Recognition of a P-II nitrogen regulatory protein by an antibody Fv

The target is nitrogen regulatory protein P-II from Spirochaetales, or possibly one domain of it.

Target sequence: MKRMEIILNQSIEEDFSEACRLQSVGAHFTKIPSVQGNGFSGPKKGDGVWPQLNACFVIYCSDAECKKIAAIVNLLRKTYPKEGIACFVAPEDFNAV

The binder is an antibody Fv, made of a heavy-chain (VH) and a light-chain (VL) variable domain.

Starting design: VH: DVQLQESGPSLVKPSQTLSLTCSVTGDSIKNGAWSWIRKFPGNRLEYMGYVMSSGLKVYNPSLKSRISITRDTSKNQYYLDLNSVTTEDTATYYCANSQLDYWGQGTLVTVSA VL: DIVLTQSPATLSVTPGNSVSLSCRASQSIDDELHWYQQKSHESPRLLIKAASELMSGIPSRFSGSGSGTDFTLSINSVETEDFGMYFCQQDLDLLRTFGGGTKLEIK

Here is the predicted structure of the unmutated complex.
């Protein structure tokens, strides 16, 4: 079991969701919409000066799903090279429950 | 009952662009993903690439920048363009849905001077 | 890149006998392996998805097994309509690939 956090511009979130659906991965996700951030491409604050916002996807998945989702992120990075797309993967450690 | 049908020229000269159309009935191409596959004379299959409903595209890197797959959802058609063809691009070309459970009949394209 | 190696390249069999076709992946693809049949002058037909899921309308003499790197398509009691090409295909990564194929022919 892996935990993935993907942070990307709101303009890209539909691309990510559709690619995940196509690959039959990431069905169990939490999306935190309209998040502010400051990344490689500059601030995203949803205001008059920096109108863009990010979305954050938190996905719990198998190792096989993780590889597929990472491949989708890499495709998005190649498609949108000026966007700072973040992808963090944590190993499973949920023995405390 | 999804049906796919390839159309386009059967003969293309080297260095030109091979352009094919896939006409789809029984489903809308704005849903799912839609593929191009080819079979070489030696019966080897090559997955050329596909386009997703979002407009994202995945191409076989062996085709590098030569391949382009586009859609016209109003005509329910999608297209293959393969640039700078050589005789090694002679093959039967198929369109198919991404699950590859619906295929066109295939169209033979010969690249010859 | 994930390479699929099918063996044997050609398999000669007398109808009524059983056969197994092999597909080996260059790295683990879990169960993301699919099997296709292509008869002469026809388009490929999906037989088995996800290593072992028999598609609707495919005879029960076909079965698939394996996971990881080693996969097998089995045909129990081959019938004359079963002769043709068989391909494996993976879609674990976004770059989907086919194996080189196995020709099943009459002995």
């Amino acid at each position: 079991m892996k935990r993935m956090e993907i942070i990307l511009n709101q303009s890209i979130e539909e691309d990510f969701s559709e690619a995940c659906r196509l690959q039959s991965v990431g069905a169990h996700f939490t999306k935190i919409p309209s998040v502010q951030g400051n990344g490689f491409s500059g601030p995203k604050k949803g205001d008059g000066v920096w109108p863009q916002l990010n979305a954050c996807f938190v996905i719990y998945c198998s190792d096989a799903e993780c590889k597929k989702i990472a491949a989708i992120v890499n495709l998005l990075r190649k498609t949108y090279p000026k966007e700072g797309i973040a992808c963090f993967v944590a190993p499973e450690d949920f023995n405390a429950v | 009952d999804v049906q796919l049908q390839e159309s386009g020229p059967s003969l293309v000269k080297p260095s030109q662009t091979l352009s094919l159309t896939c006409s789809v009935t029984g489903d809308s191409i704005k849903n799912g993903a839609w593929s191009w596959i080819r079979k070489f004379p030696g019966n080897r299959l090559e997955y050329m690439g596909y386009v997703m409903s979002s407009g994202l595209k995945v191409y076989n890197p062996s085709l590098k920048s030569r391949i382009s797959i586009t859609r016209d959802t109003s005509k329910n058609q999608y297209y293959l363009d393969l640039n700078s063809v050589t005789t090694e691009d002679t093959a039967t070309y198929y369109c198919a849905n991404s699950q590859l459970d619906y295929w066109g009949q295939g169209t033979l394209v010969t690249v010859s001077a | 890149d994930i390479v699929l190696t099918q063996s044997p390249a050609t398999l000669s069999v007398t109808p009524g006998n059983s056969v197994s076709l092999s597909c080996r992946a260059s790295q683990s693809i879990d169960d993301e392996l699919h099997w296709y049949q292509q008869k002469s002058h026809e388009s490929p037909r999906l037989l088995i998805k996800a290593a072992s899921e028999l598609m609707s309308g495919i005879p029960s003499r076909f079965s698939g097994s394996g996971s990881g790197t080693d996969f097998t398509l089995s045909i129990n009691s081959v019938e004359t309509e079963d002769f043709g090409m068989y391909f494996c295909q993976q879609d674990l990564d976004l770059l989907r690939t086919f194996g080189g194929g196995t020709k099943l022919e009459i002995k």

The site is a helical surface formed by target residues E14 to Q23 and D63 to T79. It combines acidic, basic and aliphatic side chains. Residues are numbered sequentially along each chain, not by an antibody convention; binder residues are labelled VH or VL, and unlabelled residues belong to the target. All structures and effects described here come from computation, and none from experiment.

In the starting model, VH A33, VH Y50 and VH M52 gather around L22, while VH S53 and VH S54 meet the acidic end of the site. VH L56 and VL L94 both reach L75. VL R96 hydrogen-bonds to Q23, and VL E32 forms a salt bridge with K68. Each variant is built from the best design so far and compared with it.

1. With VH L56->F in CDR-H2 and VL L94->F in CDR-L3 together, the Fv is far less likely to bind, by the model. The original VH L56 lies against D15, L75, L76 and T79, and VL L94 against Q23, A71, I72 and L75. The variant has no reliable bound structure. Phenylalanine is nonpolar like leucine but larger and flat, so crowding is plausible, although this pair cannot show which position is responsible. Both leucines stay.

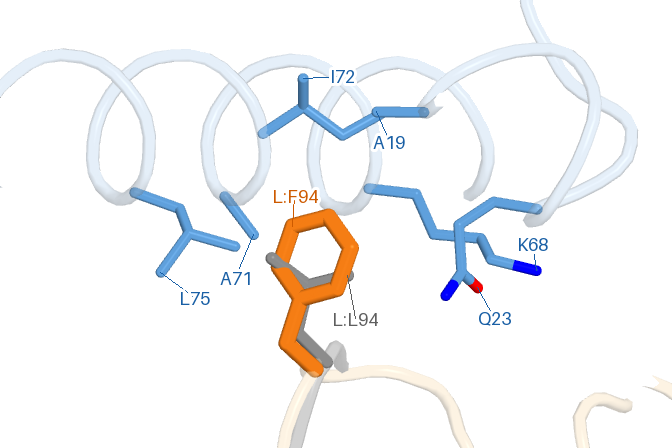
The VL L94->F substitution near target Q23, A71, I72 and L75, with the old side chain gray, the new one orange and target residues blue, as in all the close-ups. In every panel, a dashed line is a polar contact in that particular model; the text counts only contacts that most of the models share.

2. VH S98->L, in CDR-H3, is expected to enhance affinity greatly. Serine only grazes L22, whereas leucine makes a real nonpolar contact with it. VH Y50 also gains a hydrogen bond to Q23, and the backbone of VL D91 gains one to K68, while VH A33 loses its contact with L22. The benefit probably combines better burial of L22 with these adjustments elsewhere. The substitution is carried forward.

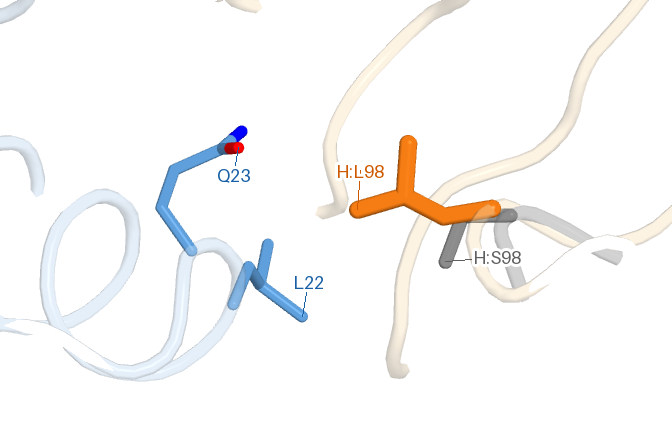
VH S98->L, shown with target L22 and Q23.

3. The modelled interface deteriorates with VH L98->I. Isoleucine still contacts L22, but the hydrogen bonds from VH Y50 to Q23 and from the VL D91 backbone to K68 disappear. New contacts of VH Y50 with L22, and of VH M52 and the VH S53 backbone with E18, do not compensate. Branching nearer the backbone may seat the loop differently, even though the two side chains are equal in size. Leucine is retained.

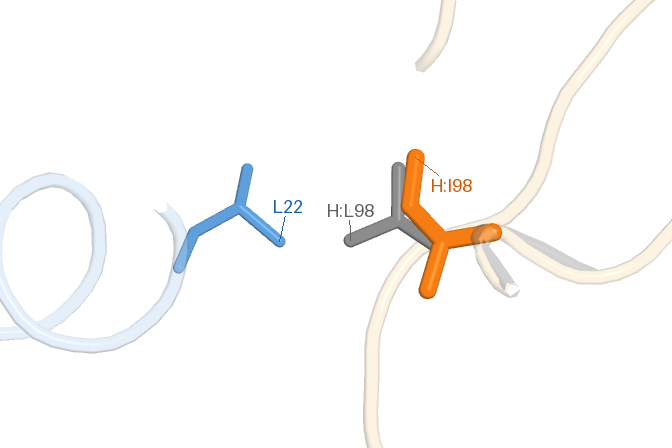
VH L98->I beside target L22, with the old binder laid onto the new pose.

4. VH L56->G is predicted to bind much more weakly. Leucine here covers L75, L76 and T79; with glycine, the model cannot place the Fv with any certainty. Removing the side chain presumably uncovers this largely nonpolar patch and may also loosen CDR-H2. The variant is dropped.

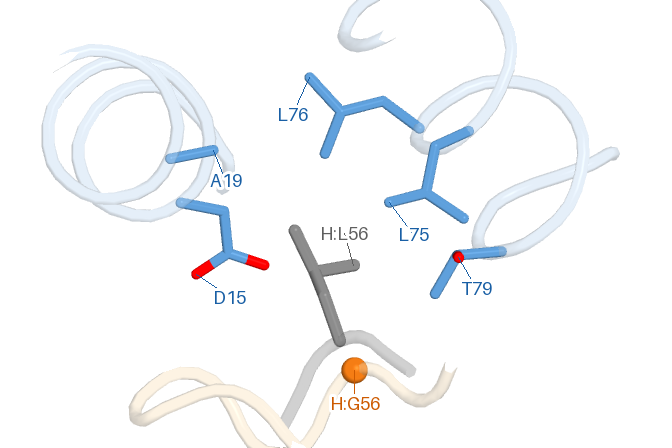
VH L56->G near target L75, L76 and T79, with the variant laid onto the earlier design's pose.

5. VL L92->I, in CDR-L3, leaves computed binding essentially unchanged. Leucine lies at the fringe of A64 and K68, and isoleucine rests more firmly against A64. That closer contact brings no evident benefit, which suggests that the position is peripheral. Leucine remains.

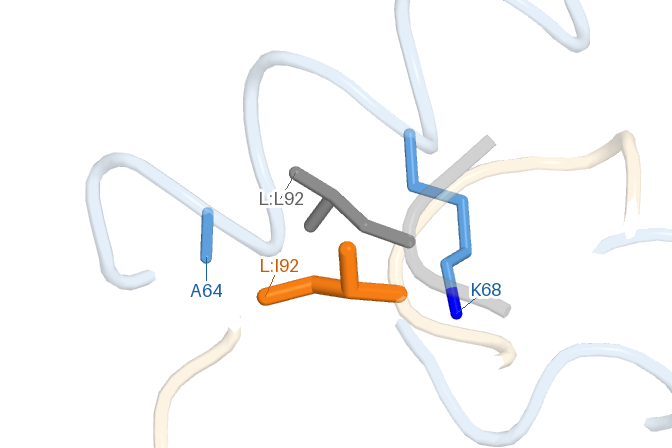
VL L92->I, shown with target A64 and K68.

6. Computed binding goes down sharply with VH L56->K. The leucine contact with L75, L76 and T79 gives way to a complex with no dependable geometry. Lysine has a long aliphatic stem, but its charged tip is costly to bury among nonpolar groups. Together with the glycine result, this suggests that the patch needs a hydrophobic partner and that length alone is insufficient. The substitution is discarded.

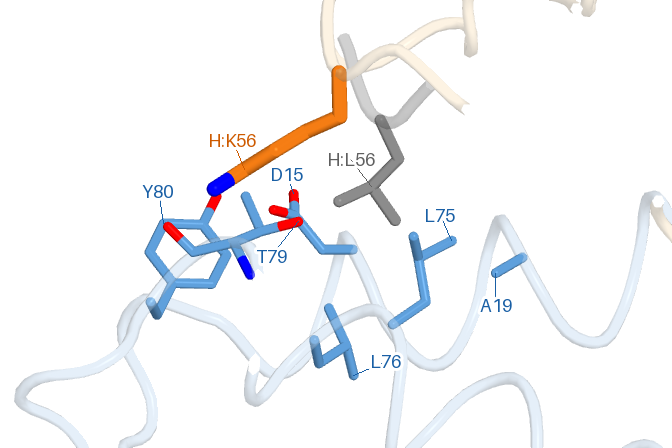
VH L56->K near target D15, L75, L76 and T79, with the variant laid onto the earlier design's pose.

7. With VL D30->S, in CDR-L1, predicted affinity stays about the same. Aspartate merely brushes A64, and serine makes no lasting contact with the target. Neither short side chain appears to contribute much, and removing the negative charge has no clear effect by itself. Aspartate is kept.

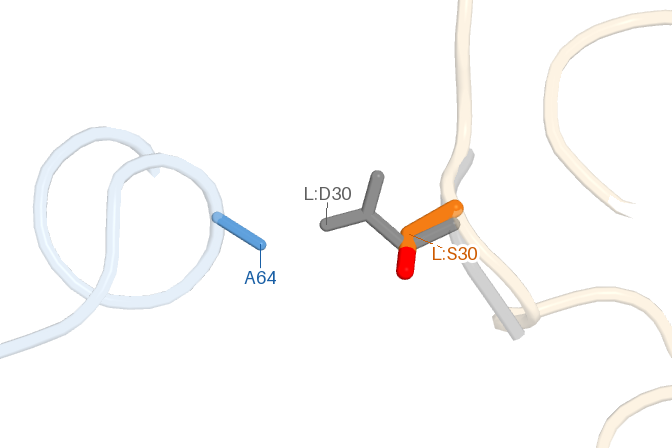
VL D30->S, shown with target A64.

8. The modelled interface is neither better nor worse for VL L92->Q. Glutamine, like leucine, only skims A64 and K68. Tolerance of a polar amide as well as either aliphatic isomer fits a position that is partly exposed to solvent. The best design so far is unchanged.

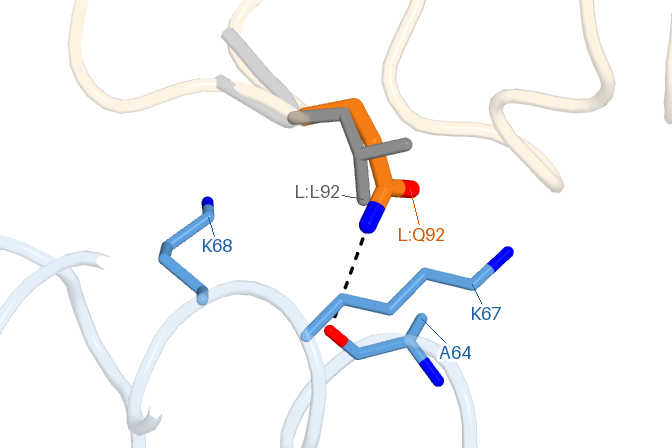
VL L92->Q, shown with target A64, K67 and K68.

9. VH L98->P is expected to reduce affinity. Proline fails to hold the contact with L22, and the Fv shifts on the target. The same hydrogen bonds are lost, and the same contacts with L22 and E18 gained, as with isoleucine; in addition, VL L94 parts from A71. The short ring and constrained backbone of proline probably alter CDR-H3, with effects that reach both chains. The variant is set aside.

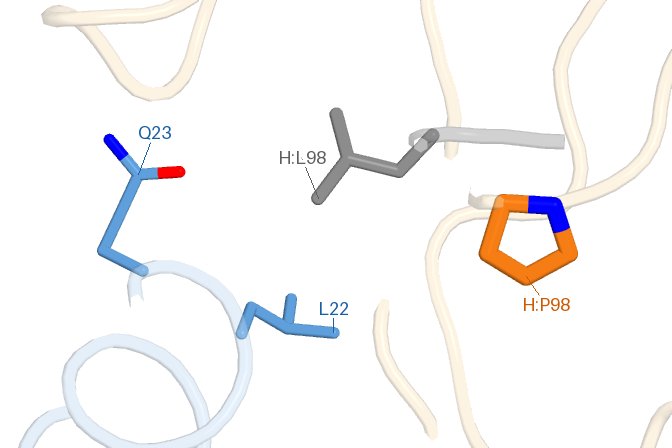
VH L98->P, shown with target L22 and Q23.

10. The substitution VH L98->R makes binding far less likely, by the model. Where leucine sits against L22, arginine yields no credible arrangement of the complex. Its long, charged side chain seems poorly suited to this nonpolar neighbour. Leucine stays, having fared better than serine, isoleucine, proline or arginine, which points to a need for both hydrophobicity and a particular shape.

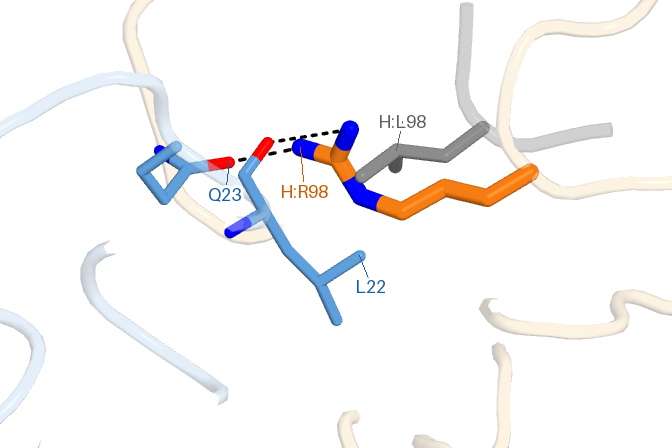
VH L98->R, shown with target L22 and Q23.

11. For VL L94->F on its own, the prediction is much weaker binding. Leucine nestles among Q23, A71 and I72, but with phenylalanine the model settles on no trustworthy complex. The space between the helices probably cannot accept a rigid ring. This substitution could therefore account for the result of variant 1, leaving the effect of phenylalanine at VH 56 unknown. It is not adopted.

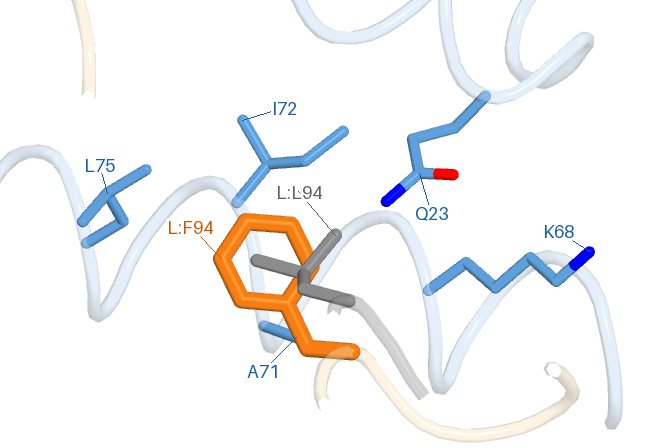
VL L94->F among target Q23, K68, A71, I72 and L75.

12. Computed binding goes up with VH S54->R, in CDR-H2. Serine contacts only D15, whereas arginine extends along E14, D15 and E18 and forms a salt bridge with D15. A long cationic side chain is a natural complement to this acidic cluster, which likely explains the gain. Elsewhere, the VH N31 backbone gains a hydrogen bond to R21, VH S53 closes against E18, and VH A33 regains its contact with L22 as VH L98 loses its own. Arginine joins the best design so far.

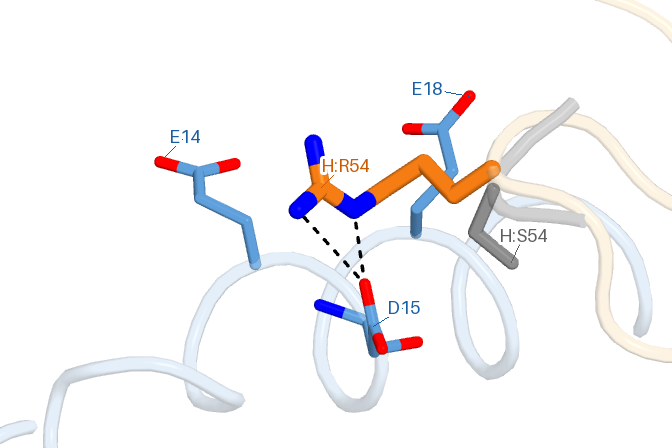
VH S54->R, shown with target E14, D15 and E18.

13. The variant combining VL D30->Y in CDR-L1 with VL D91->S in CDR-L3 is predicted to bind more tightly. Tyrosine spreads over D63, A64 and K67, where aspartate only approached A64. At VL 91, the backbone hydrogen bond to K68 fades to a marginal contact, while VL E32 comes to lie against that lysine. The broader surface buried by the ring is a plausible source of the gain, but neither substitution is tested alone, so the credit cannot be divided. Both are carried forward.

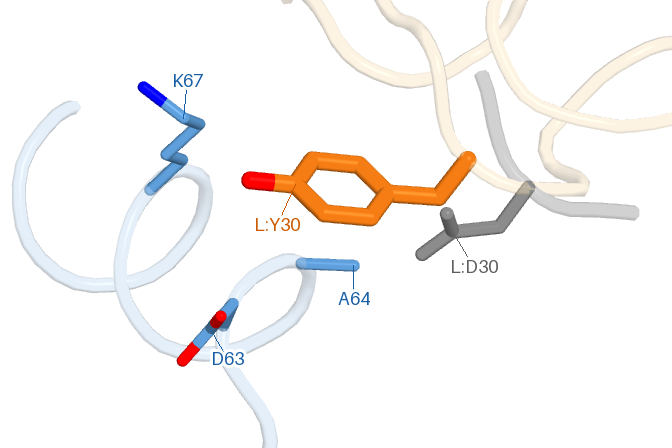
VL D30->Y, shown with target D63, A64 and K67.

14. VH S53->T, in CDR-H2, makes no appreciable difference to expected affinity. Threonine preserves the hydrogen bond to E18 and trades close packing with E18 for a contact with L22. Both side chains offer a hydroxyl to the carboxylate, which may be why they perform alike. Serine is retained.

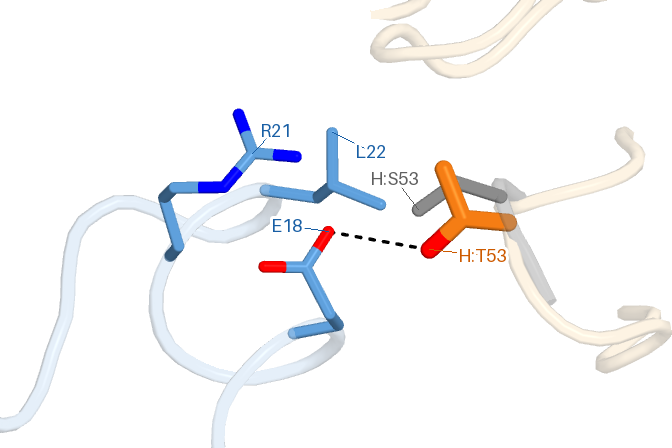
VH S53->T, shown with target E18, R21 and L22.

15. With VH M52->I, in CDR-H2, the Fv is predicted to bind more weakly. Methionine lies across A19 and L22, while isoleucine scarcely reaches L22. The loss extends along the loop: VH S53 gives up its hydrogen bond and packing with E18, and VH R54 withdraws from E14. Contacts of VH L56 with D15 and VH V58 with L75, and a hydrogen bond from VH Q99 to the L22 backbone, do not make up for this. The reach and flexibility of methionine appear to matter, and it stays.

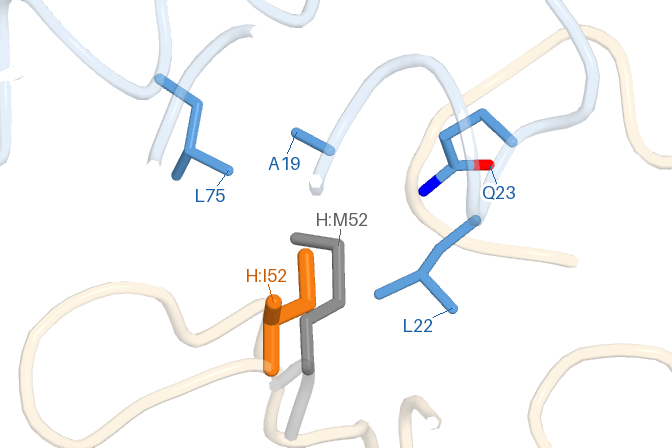
VH M52->I among target A19, L22, Q23 and L75.

16. The modelled interface deteriorates severely with VL L94->Y. Of the leucine contacts with Q23, A71, I72 and L75, tyrosine keeps only that with A71, and it hydrogen-bonds to K78 instead. VH V58 gains a contact with L75, but VH A33 separates from L22, VH S53 loosens against E18, and VL L92 leaves A64. As with phenylalanine, the ring seems too bulky for the space, and a new hydrogen bond is poor compensation. Leucine is kept.

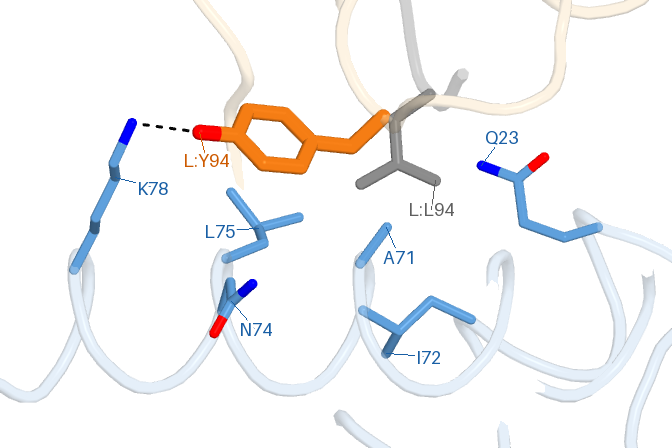
VL L94->Y, shown with target Q23, A71, I72, L75 and K78.

17. Computed binding holds steady with VL Y30->F. Phenylalanine covers D63, A64 and K67 just as tyrosine does. The hydroxyl thus appears dispensable, and whatever this position contributes probably comes from the ring. Tyrosine remains.

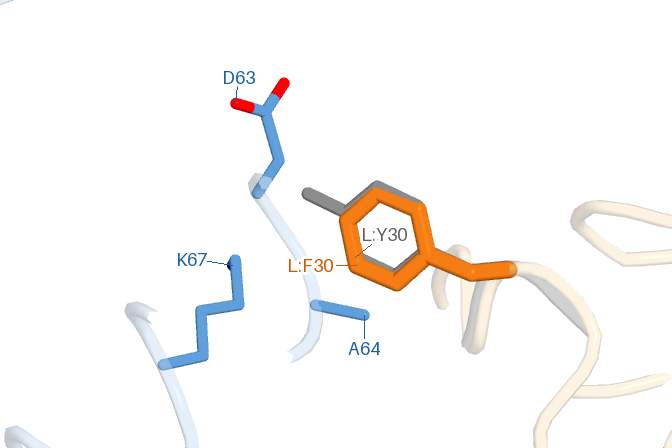
VL Y30->F, shown with target D63, A64 and K67.

The best design overall is variant 13, which carries VH S54->R, VH S98->L, VL D30->Y and VL D91->S. It is predicted to bind much more tightly than the starting design, and its interface is modelled with confidence.

Final design: VH: DVQLQESGPSLVKPSQTLSLTCSVTGDSIKNGAWSWIRKFPGNRLEYMGYVMSRGLKVYNPSLKSRISITRDTSKNQYYLDLNSVTTEDTATYYCANLQLDYWGQGTLVTVSA VL: DIVLTQSPATLSVTPGNSVSLSCRASQSIYDELHWYQQKSHESPRLLIKAASELMSGIPSRFSGSGSGTDFTLSINSVETEDFGMYFCQQSLDLLRTFGGGTKLEIK

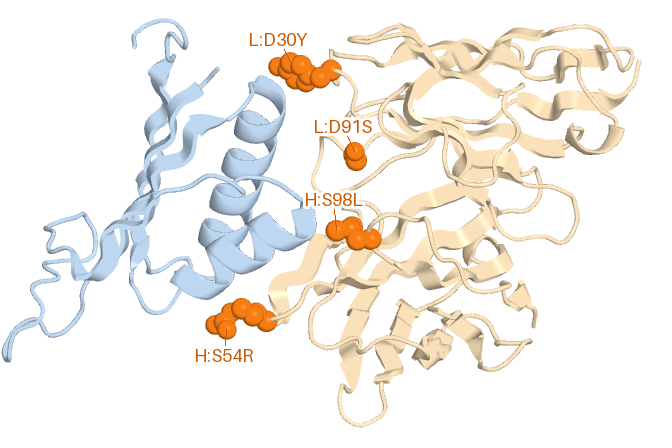
The whole final complex, with the target pale blue, the binder pale orange and the side chains that differ from the start as orange spheres.

Against this target, the predictions favor an aliphatic centre with complementary charges on either side. VH L56 covers L75, L76 and T79, VL L94 fits among Q23, A71, I72 and L75, and VH M52 spans A19 and L22. Leucine is also preferred at VH 98, although its direct contact with L22 does not persist in the final model, so contacts alone do not fully explain its value.

Around this centre, the models favor arginine at VH 54, which forms salt bridges with E14 and D15 in the final complex, and accept serine or threonine at VH 53 facing E18. They retain the VL E32 salt bridge to K68 and the hydrogen bonds of VH Y50 and VL R96 to Q23, though these residues are never varied. Either tyrosine or phenylalanine suits VL 30, in designs with serine at VL 91, and VL 92 tolerates both aliphatic and amide side chains.

The predictions argue most strongly against aromatic rings at VL 94, glycine or lysine at VH 56, and arginine at VH 98. They also disfavor isoleucine at VH 52 and isoleucine or proline at VH 98: at the centre of this site, a nonpolar side chain appears to need a matching shape as well.